# Fitting an antibody Fv to an Actinomycetes glutaredoxin

Target glutaredoxin: MGEIVVYSADWCGDCRRAKAWFRENGVPFTEVDVEHDEVARERAVGIAGGRKNIPVVVLADGTVLVEPTNTQLASAIAVEG

Starting Fv: VH: QVQLQESGPGLVKPSETLSLTCTVSGFSLSFGAWHWVRQAPGKGLEWLGVIKHFGSTEYNTPFTSRLTISVDTSKNQFSLKLSSVTAADTAVYYCARQGKGDDIHWGQGTLVTVSS VL: EIVLTQSPDFQSVTPKEKVTITCRASQSVENYLHWYQQKPDQSPKLLIKHASELMSGIPSRFSGSGSGTDFTLTINSLEAEDAATYYCQQVWSNPWTFGQGTKLEIK

Co-folded model of the target and the binder:
């Protein structure tokens, strides 16, 4: 399984919730700061189809989730107990 | 140093629109999240909403039909408009910056009285 | 939304005594809780961020502890200048919410 990438900003509550879910479920991820990196910000918007919402989560298989709920994260990652 | 200063009319008539501006110095509006909070006399603090440097907004549920927060990057200012005000909207209004590490910088606050 | 409940609402305290103020959240906010001091006609002053990080320029007699739902602000050896209203605030999620406040007076 390749690396999960999370585009986020420090002040973002939904980003905190998603990152907490990854930690609680032992799912490694890389965080990309979109606040101080305009190239990363434009990339996240492009990946999200023009949406300015964060977090943007890119799964190892290239699946893109924009502002996913914990249920959507669980479904997409197929975490088994 | 980051400084935030609220400005606008201190007296607004019922049913009219309350309009305030926060002038920011020492930081660009291109970073962080920019909040409005109010405090009625003798009461606690109430969050109104936020505009993020991307331009998206979130408003506290009771205010979604009356509140608009906007930004003017050329003046390094962000603004609040609250329509259809009543006496219940009398409060000190604060602008606040949420920056890196959740540092919160507050303006001085400005009292707005809603009275006929 | 996340409700923050402070205790006590009011306390009259002798100088140099230890003061403890609590804040309880209706759900976990991890460590995303701030403490403020507010004096009459002033904006809130951030004392402690993220439950326990003392802000620069704040006297070391102030400290914070806790995580999850139960948080404490402690003032060791109260000074006269500490008479104020104290608020907790969660920054875990929007809307921001605040405790109802704790007013401290000096005897």
């Amino acid at each position: 399984m390749g690396e999960i990438v999370v585009y986020s900003a420090d002040w973002c509550g939904d980003c905190r919730r998603a990152k907490a879910w990854f930690r609680e479920n032992g799912v490694p991820f890389t965080e990309v700061d979109v606040e101080h990196d305009e190239v990363a910000r434009e990339r996240a918007v492009g990946i999200a189809g023009g949406r300015k919402n964060i977090p943007v989560v890119v799964l190892a298989d290239g699946t893109v989730l924009v502002e996913p709920t914990n249920t959507q994260l669980a479904s997409a990652i197929a975490v088994e107990g | 140093q980051v400084q935030l200063q609220e400005s606008g009319p201190g007296l607004v008539k019922p049913s009219e629109t309350l309009s305030l501006t926060c002038t920011v110095s020492g930081f660009s509006l291109s970073f962080g999240a920019w909040h409005w909070v109010r405090q009625a006399p003798g009461k606690g603090l109430e969050w109104l909403g936020v505009i993020k440097h991307f331009g998206s907004t979130e408003y506290n549920t009771p205010f979604t039909s009356r509140l608009t927060i906007s930004v003017d990057t050329s003046k390094n200012q962000f603004s609040l408009k609250l329509s259809s005000v009543t006496a219940a909207d009398t409060a000190v209004y604060y602008c606040a910056r949420q920056g890196k590490g959740d540092d919160i910088h507050w303006g001085q606050g400005t009292l707005v009285t809603v009275s006929s | 939304e996340i409700v923050l409940t402070q205790s006590p609402d009011f306390q009259s305290v002798t100088p140099k005594e230890k003061v403890t103020i609590t804040c309880r959240a209706s759900q976990s906010v991890e460590n995303y809780l701030h403490w403020y001091q507010q004096k009459p006609d002033q904006s809130p002053k951030l004392l402690i961020k993220h439950a326990s990080e003392l802000m620069s320029g704040i006297p070391s007699r102030f400290s914070g502890s806790g995580s999850g739902t139960d948080f404490t602000l402690t003032i060791n050896s109260l000074e006269a200048e500490d008479a104020a209203t104290y608020y907790c605030q969660q920054v875990w999620s929007n809307p921001w919410t605040f405790g109802q406040g704790t007013k401290l007076e000096i005897k």

The site includes the target's loop residues Asp10, Trp11, Glu35 and Lys52, which meet the heavy chain (HC), and its helical Arg16, which also meets the light chain (LC). Binder residues are marked HC or LC, unmarked residues are the target's, and numbering is sequential along each chain.

All structures and binding effects here are computed, not measured. Each step is compared with the working design, the best so far, and only improvements carry forward.

## HC CDR2 and the partners of Arg16

If the binder carried HC F54L/HC D102E/LC Y32L, would its binding get stronger? No, it is predicted to weaken. HC Phe54 starts against Val34, Arg41, Lys52 and Ile54, while Arg16 pairs with HC Asp102 and rests on LC Tyr32. The variant cannot be placed reliably, perhaps because leucines cover less surface than the rings.

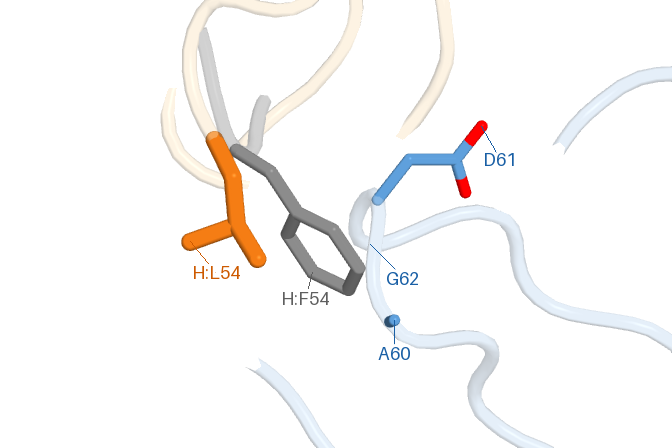
HC F54L, with the old binder laid onto the new pose, the old side chain gray, the new one orange, and target Ala60, Asp61 and Gly62 blue. Only one of the repeated predictions is pictured each time, with dashes for its possible hydrogen bonds; a bond that most other predictions lack is treated as absent in the text.

What would you expect from HC K100R/HC D102N/LC Y32F? Expect weaker binding. HC Lys100 only grazes Asp10, but the other mutations remove a charge and a hydroxyl from partners of Arg16. The new pose is uncertain, leaving the cause open.

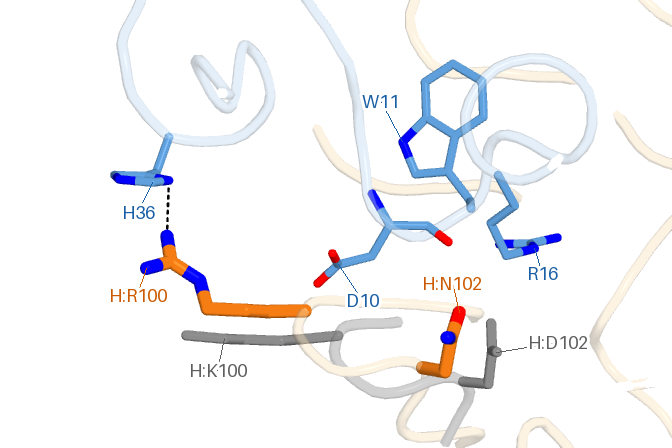
HC D102N/HC K100R, with Asp10, Trp11, Arg16 and His36.

Is HC F54Y/HC D102N/LC N94D affinity-enhancing, affinity-reducing or neutral? Strongly enhancing, by prediction, and it becomes the working design. The pose shifts: HC Tyr54 lies against Lys52 and Asn53 and hydrogen-bonds to Glu67, which a phenylalanine side chain cannot do. HC Phe31 gains Ala9, Trp11 and Val34, while HC Gly32 loses its backbone bond to Glu35.

HC Asn102 gives up the Arg16 salt bridge, and LC Asp94, like its predecessor, makes no steady contact. The new bond and packing plausibly outweigh the losses, though no mutation is tested alone.

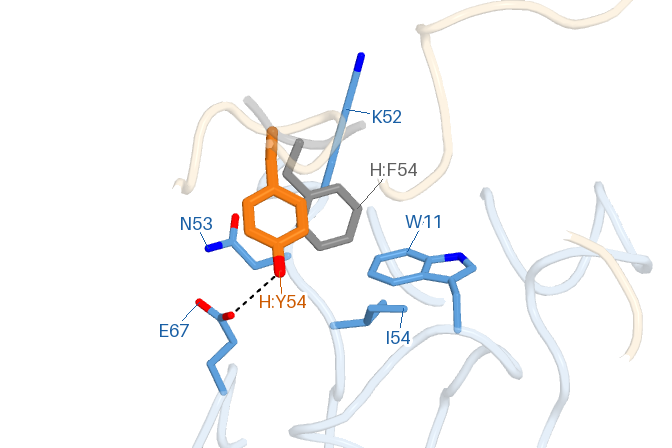
HC F54Y, the old binder overlaid on the new pose, with Trp11, Lys52, Asn53, Ile54 and Glu67.

Might HC Y54M/LC Y32K/LC W92E make this a weaker binder? Yes, far weaker in the model, with no dependable pose. Methionine lacks the hydroxyl for Glu67. LC Tyr32 and LC Trp92 both lie against Arg16, whose flat guanidinium group probably suits rings better than flexible, charged chains.

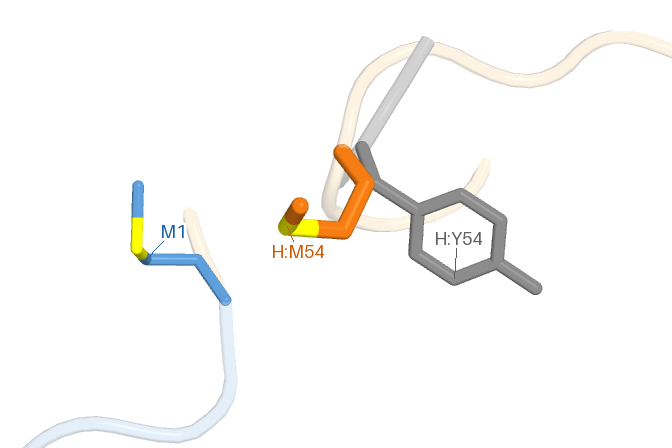
HC Y54M, overlaid on the new pose, with Met1.

Is binding better after LC E30D/LC Y32R/LC S93R? No, it is predicted to be much worse. The salt-bridge partner of Arg23, LC Glu30, is shortened, and arginines replace two neighbors of Arg16. Charge repulsion is plausible, but the pose is unresolved.

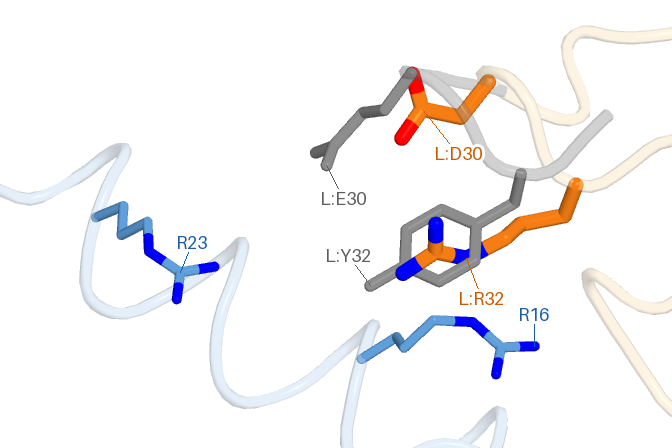
LC Y32R/LC E30D, with Arg16 and Arg23.

## Around Trp11 and Glu35

With HC L29T/HC Q98A/LC E30L, would binding get stronger? Yes, predicted binding improves, and all three mutations are kept. HC Ala98 only brushes Trp11, where glutamine packed against it. LC Leu30 drops the Arg23 salt bridge, and HC position 29 has no steady contact either way. These contacts do not explain the gain, but that bridge appears dispensable.

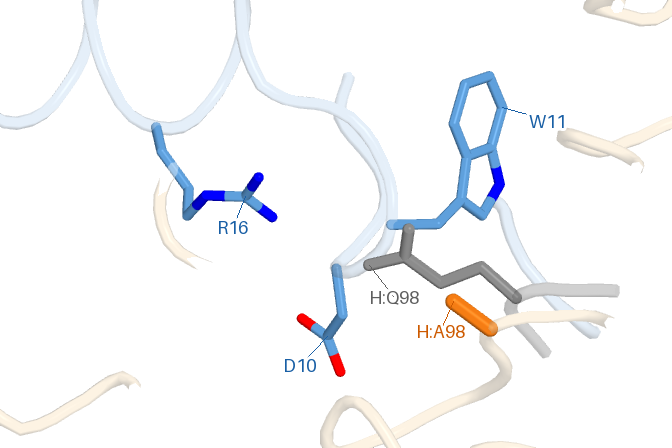
HC Q98A, with Asp10, Trp11 and Arg16.

What should follow from HC Y54H/HC K100R/HC N102F? Expect much weaker binding. HC Arg100 keeps the lysine's salt bridge to Asp33 and contact with His36. HC Phe102 adds packing against Asp10 and Arg16, and HC Phe27 against Glu35. However, the shorter HC His54 retains only Asn53, so losing Lys52 and Glu67 may be the main cost.

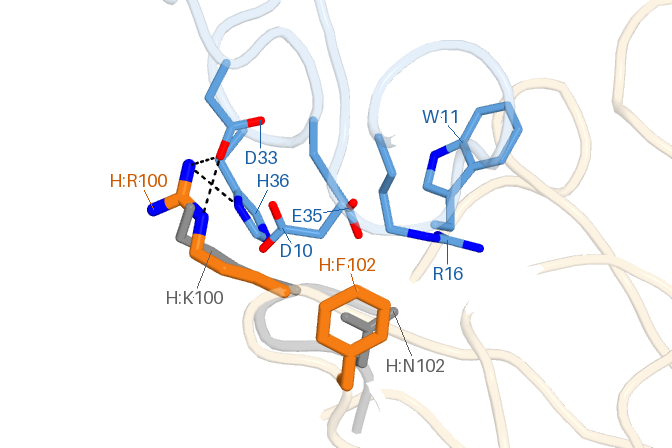
HC K100R/HC N102F, with Asp10, Arg16, Asp33 and His36.

How would you classify HC F31R/HC K52V/HC G99K: enhancing, reducing or neutral? Computed affinity is sharply reduced, and no clear pose emerges. HC Phe31 spans Ala9, Trp11, Val34, Glu35 and Arg41, a partly nonpolar patch likely to suit arginine poorly. Valine also shortens HC Lys52, which lies against Trp11, and lysine adds bulk near Asp10 and Glu35.

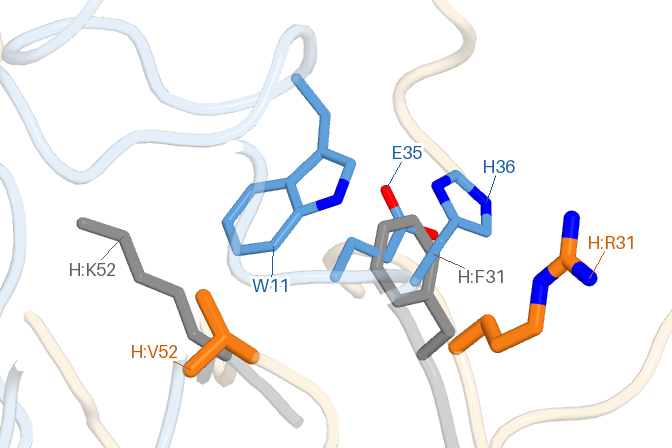
HC F31R/HC K52V, overlaid on the new pose, with Trp11, Glu35 and His36.

Does HC F31L/HC G32W/HC Y54T weaken the binder? Yes, greatly, according to the prediction. Two packing rings disappear, and tryptophan replaces a glycine beside Trp11. Lost reach and crowding could both contribute, though the new contacts are uncertain.

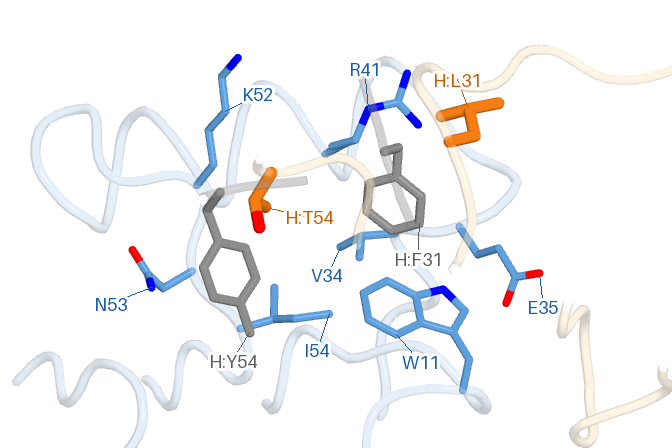
HC F31L/HC Y54T, with Trp11, Val34, Glu35, Lys52 and Asn53.

Is binding better after HC G32A/HC Y54H/LC W92F, or not? It is modelled as far worse, without a settled pose. Alanine adds a methyl near Trp11, and smaller rings replace the partners of Glu67 and Arg16. Simply staying aromatic may not be enough.

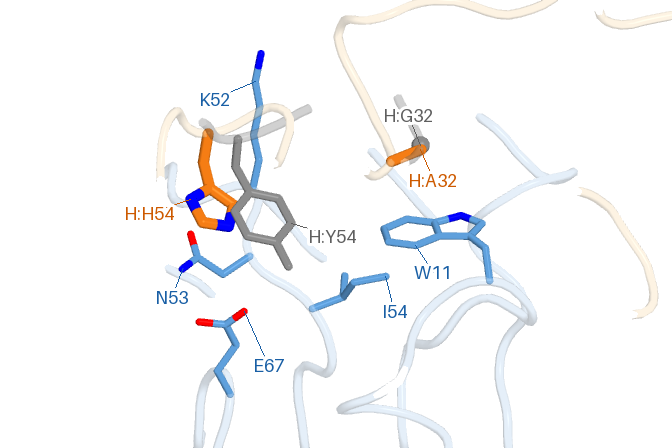
HC Y54H/HC G32A, with Trp11, Lys52, Asn53 and Glu67.

If the binder carried HC F31Y/HC K52D/HC R97L, would it bind more strongly? No, predicted binding falls steeply, and the pose is unreliable. Leucine cannot keep the salt bridge from HC Arg97 to Glu35. The other mutations bring a hydroxyl and a carboxylate to positions that pack against Trp11, where burying them may be costly.

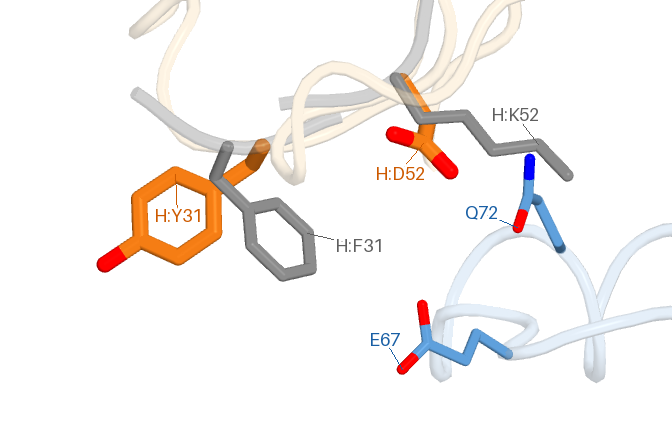
HC F31Y/HC K52D, overlaid on the new pose, with Glu67 and Gln72.

What would you expect of HC F27Q/HC F31K/LC S93W? Expect far weaker binding. Polar chains replace the ring against His36 and the ring spanning Trp11 and Val34, while a bulky indole replaces a serine near Arg16. Lost nonpolar packing is a reasonable guess, with no trustworthy pose to confirm it.

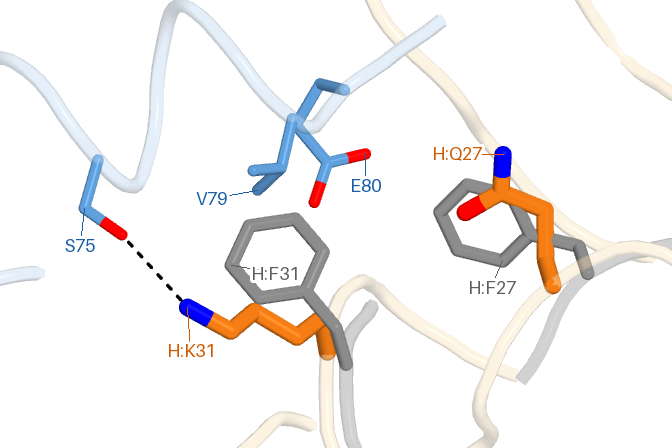
HC F31K/HC F27Q, overlaid on the new pose, with Ser75, Val79 and Glu80.

## LC CDR3 and the surrounding loops

Is HC A33V/HC A98I/LC W92Q enhancing, reducing or neutral? It strongly reduces predicted affinity and leaves the pose in doubt. Branched side chains may crowd Trp11 where alanines fit, and glutamine lacks the broad face that LC Trp92 offers Arg16.

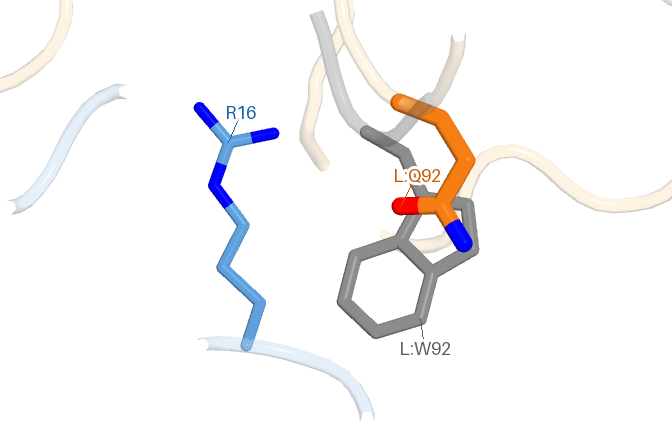
LC W92Q, with Arg16.

Might HC H53T/HC G101R/LC W92Y give a weaker binder? Yes, a much weaker one is predicted. HC His53 touches Trp11 and Lys52 and bonds to the latter's backbone, while the HC Gly101 backbone bonds to Asp10. Both arrangements may suffer as the ring against Arg16 shrinks, but the variant has no secure placement.

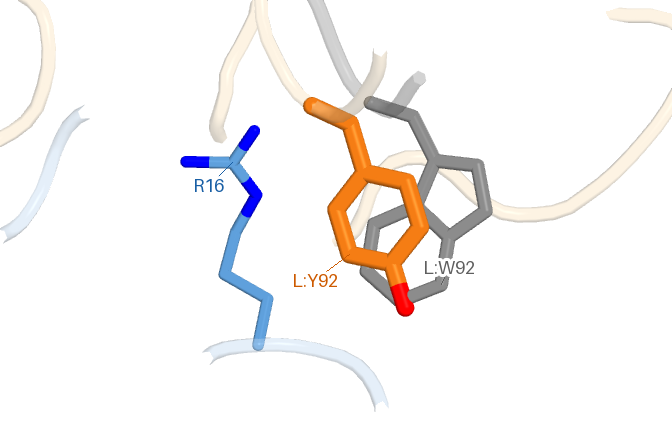
LC W92Y, with Arg16.

Is binding better after HC Y54F/HC A98Q/LC M55V? No, it is computed to be far worse, with an uncertain pose. Both HC mutations restore starting residues, and LC Met55 has no steady target contact. Losing the hydroxyl for Glu67 is a likely factor, though added bulk near Trp11 or the LC change could also matter.

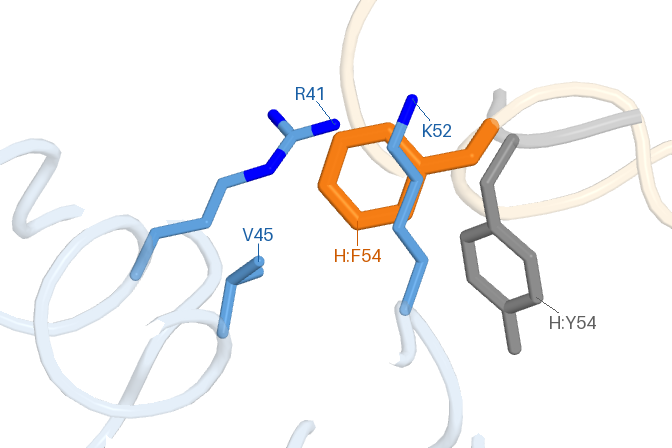
HC Y54F, overlaid on the new pose, with Arg41, Val45 and Lys52.

Would LC V91I/LC S93T/LC P95A strengthen binding? Yes, it is predicted to, and this becomes the working design. The mutated positions behave as before: LC Ile91 bonds to Arg16 through its backbone, LC Thr93 grazes it, and LC Ala95 has no steady contact. New packing appears elsewhere, with LC Trp92 on Arg17, HC Tyr54 on Glu67 and HC Phe27 on Glu35. The altered loop may let the Fv settle more closely.

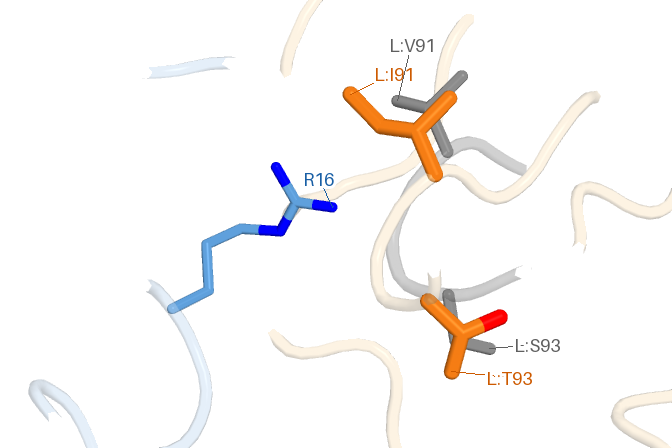
LC V91I/LC S93T, with Arg16.

What would you expect from LC L30F/LC Y32D/LC W92Y? Expect weaker binding. LC Asp32 scarcely reaches Arg16 despite its opposite charge, and LC Tyr92 keeps Arg16 but loses Arg17. LC Phe30 merely skims Ala20 and Glu24. A new salt bridge from HC Lys52 to Asp14 apparently cannot repay the lost aromatic packing.

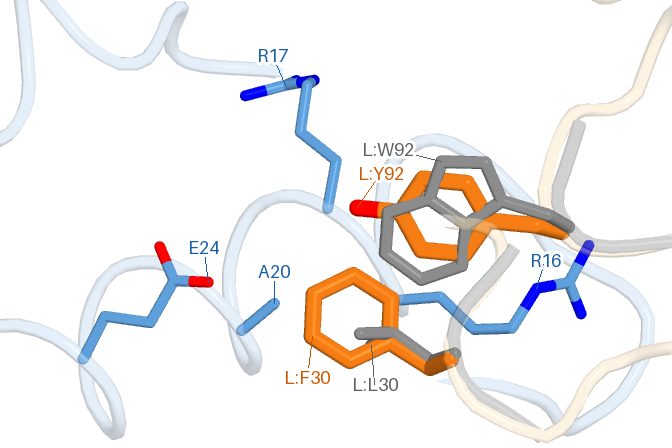
LC W92Y/LC L30F, with Arg16, Arg17, Ala20 and Glu24.

## The whole interface

The best design carries HC L29T/F54Y/Q98A/D102N and LC E30L/V91I/S93T/N94D/P95A. It is predicted to bind far better than the start, with a confidently modelled interface.

Its sequence: VH: QVQLQESGPGLVKPSETLSLTCTVSGFSTSFGAWHWVRQAPGKGLEWLGVIKHYGSTEYNTPFTSRLTISVDTSKNQFSLKLSSVTAADTAVYYCARAGKGNDIHWGQGTLVTVSS VL: EIVLTQSPDFQSVTPKEKVTITCRASQSVLNYLHWYQQKPDQSPKLLIKHASELMSGIPSRFSGSGSGTDFTLTINSLEAEDAATYYCQQIWTDAWTFGQGTKLEIK

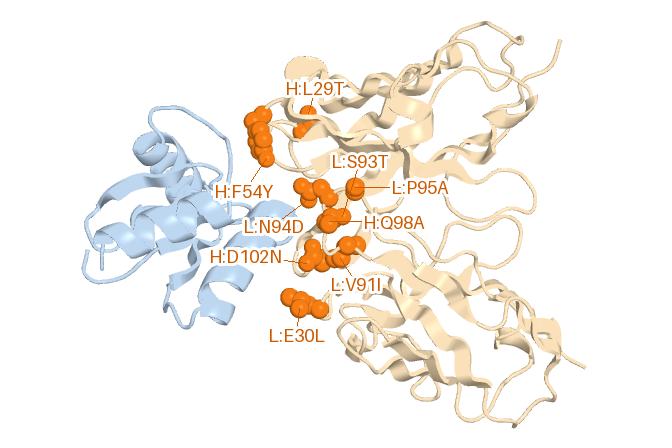
The final complex, with the target pale blue, the binder pale orange and side chains that differ from the start as orange spheres.

Because the mutations come in groups, individual preferences are inferred. The predictions favor surrounding Trp11 with HC Phe31, HC Lys52 and HC His53, alongside small alanines at HC 33 and 98. They favor HC Tyr54 for reaching Glu67, HC Arg97 opposite Glu35, and HC Gly101 and neutral HC Asn102 for hydrogen bonds to Asp10.

At Arg16, they favor the rings of LC Tyr32 and LC Trp92, backed by backbone bonds from LC 91 and 92, with no salt bridge required. They disfavor variants that shrink the interface rings, swap them for charges or add bulk beside Trp11.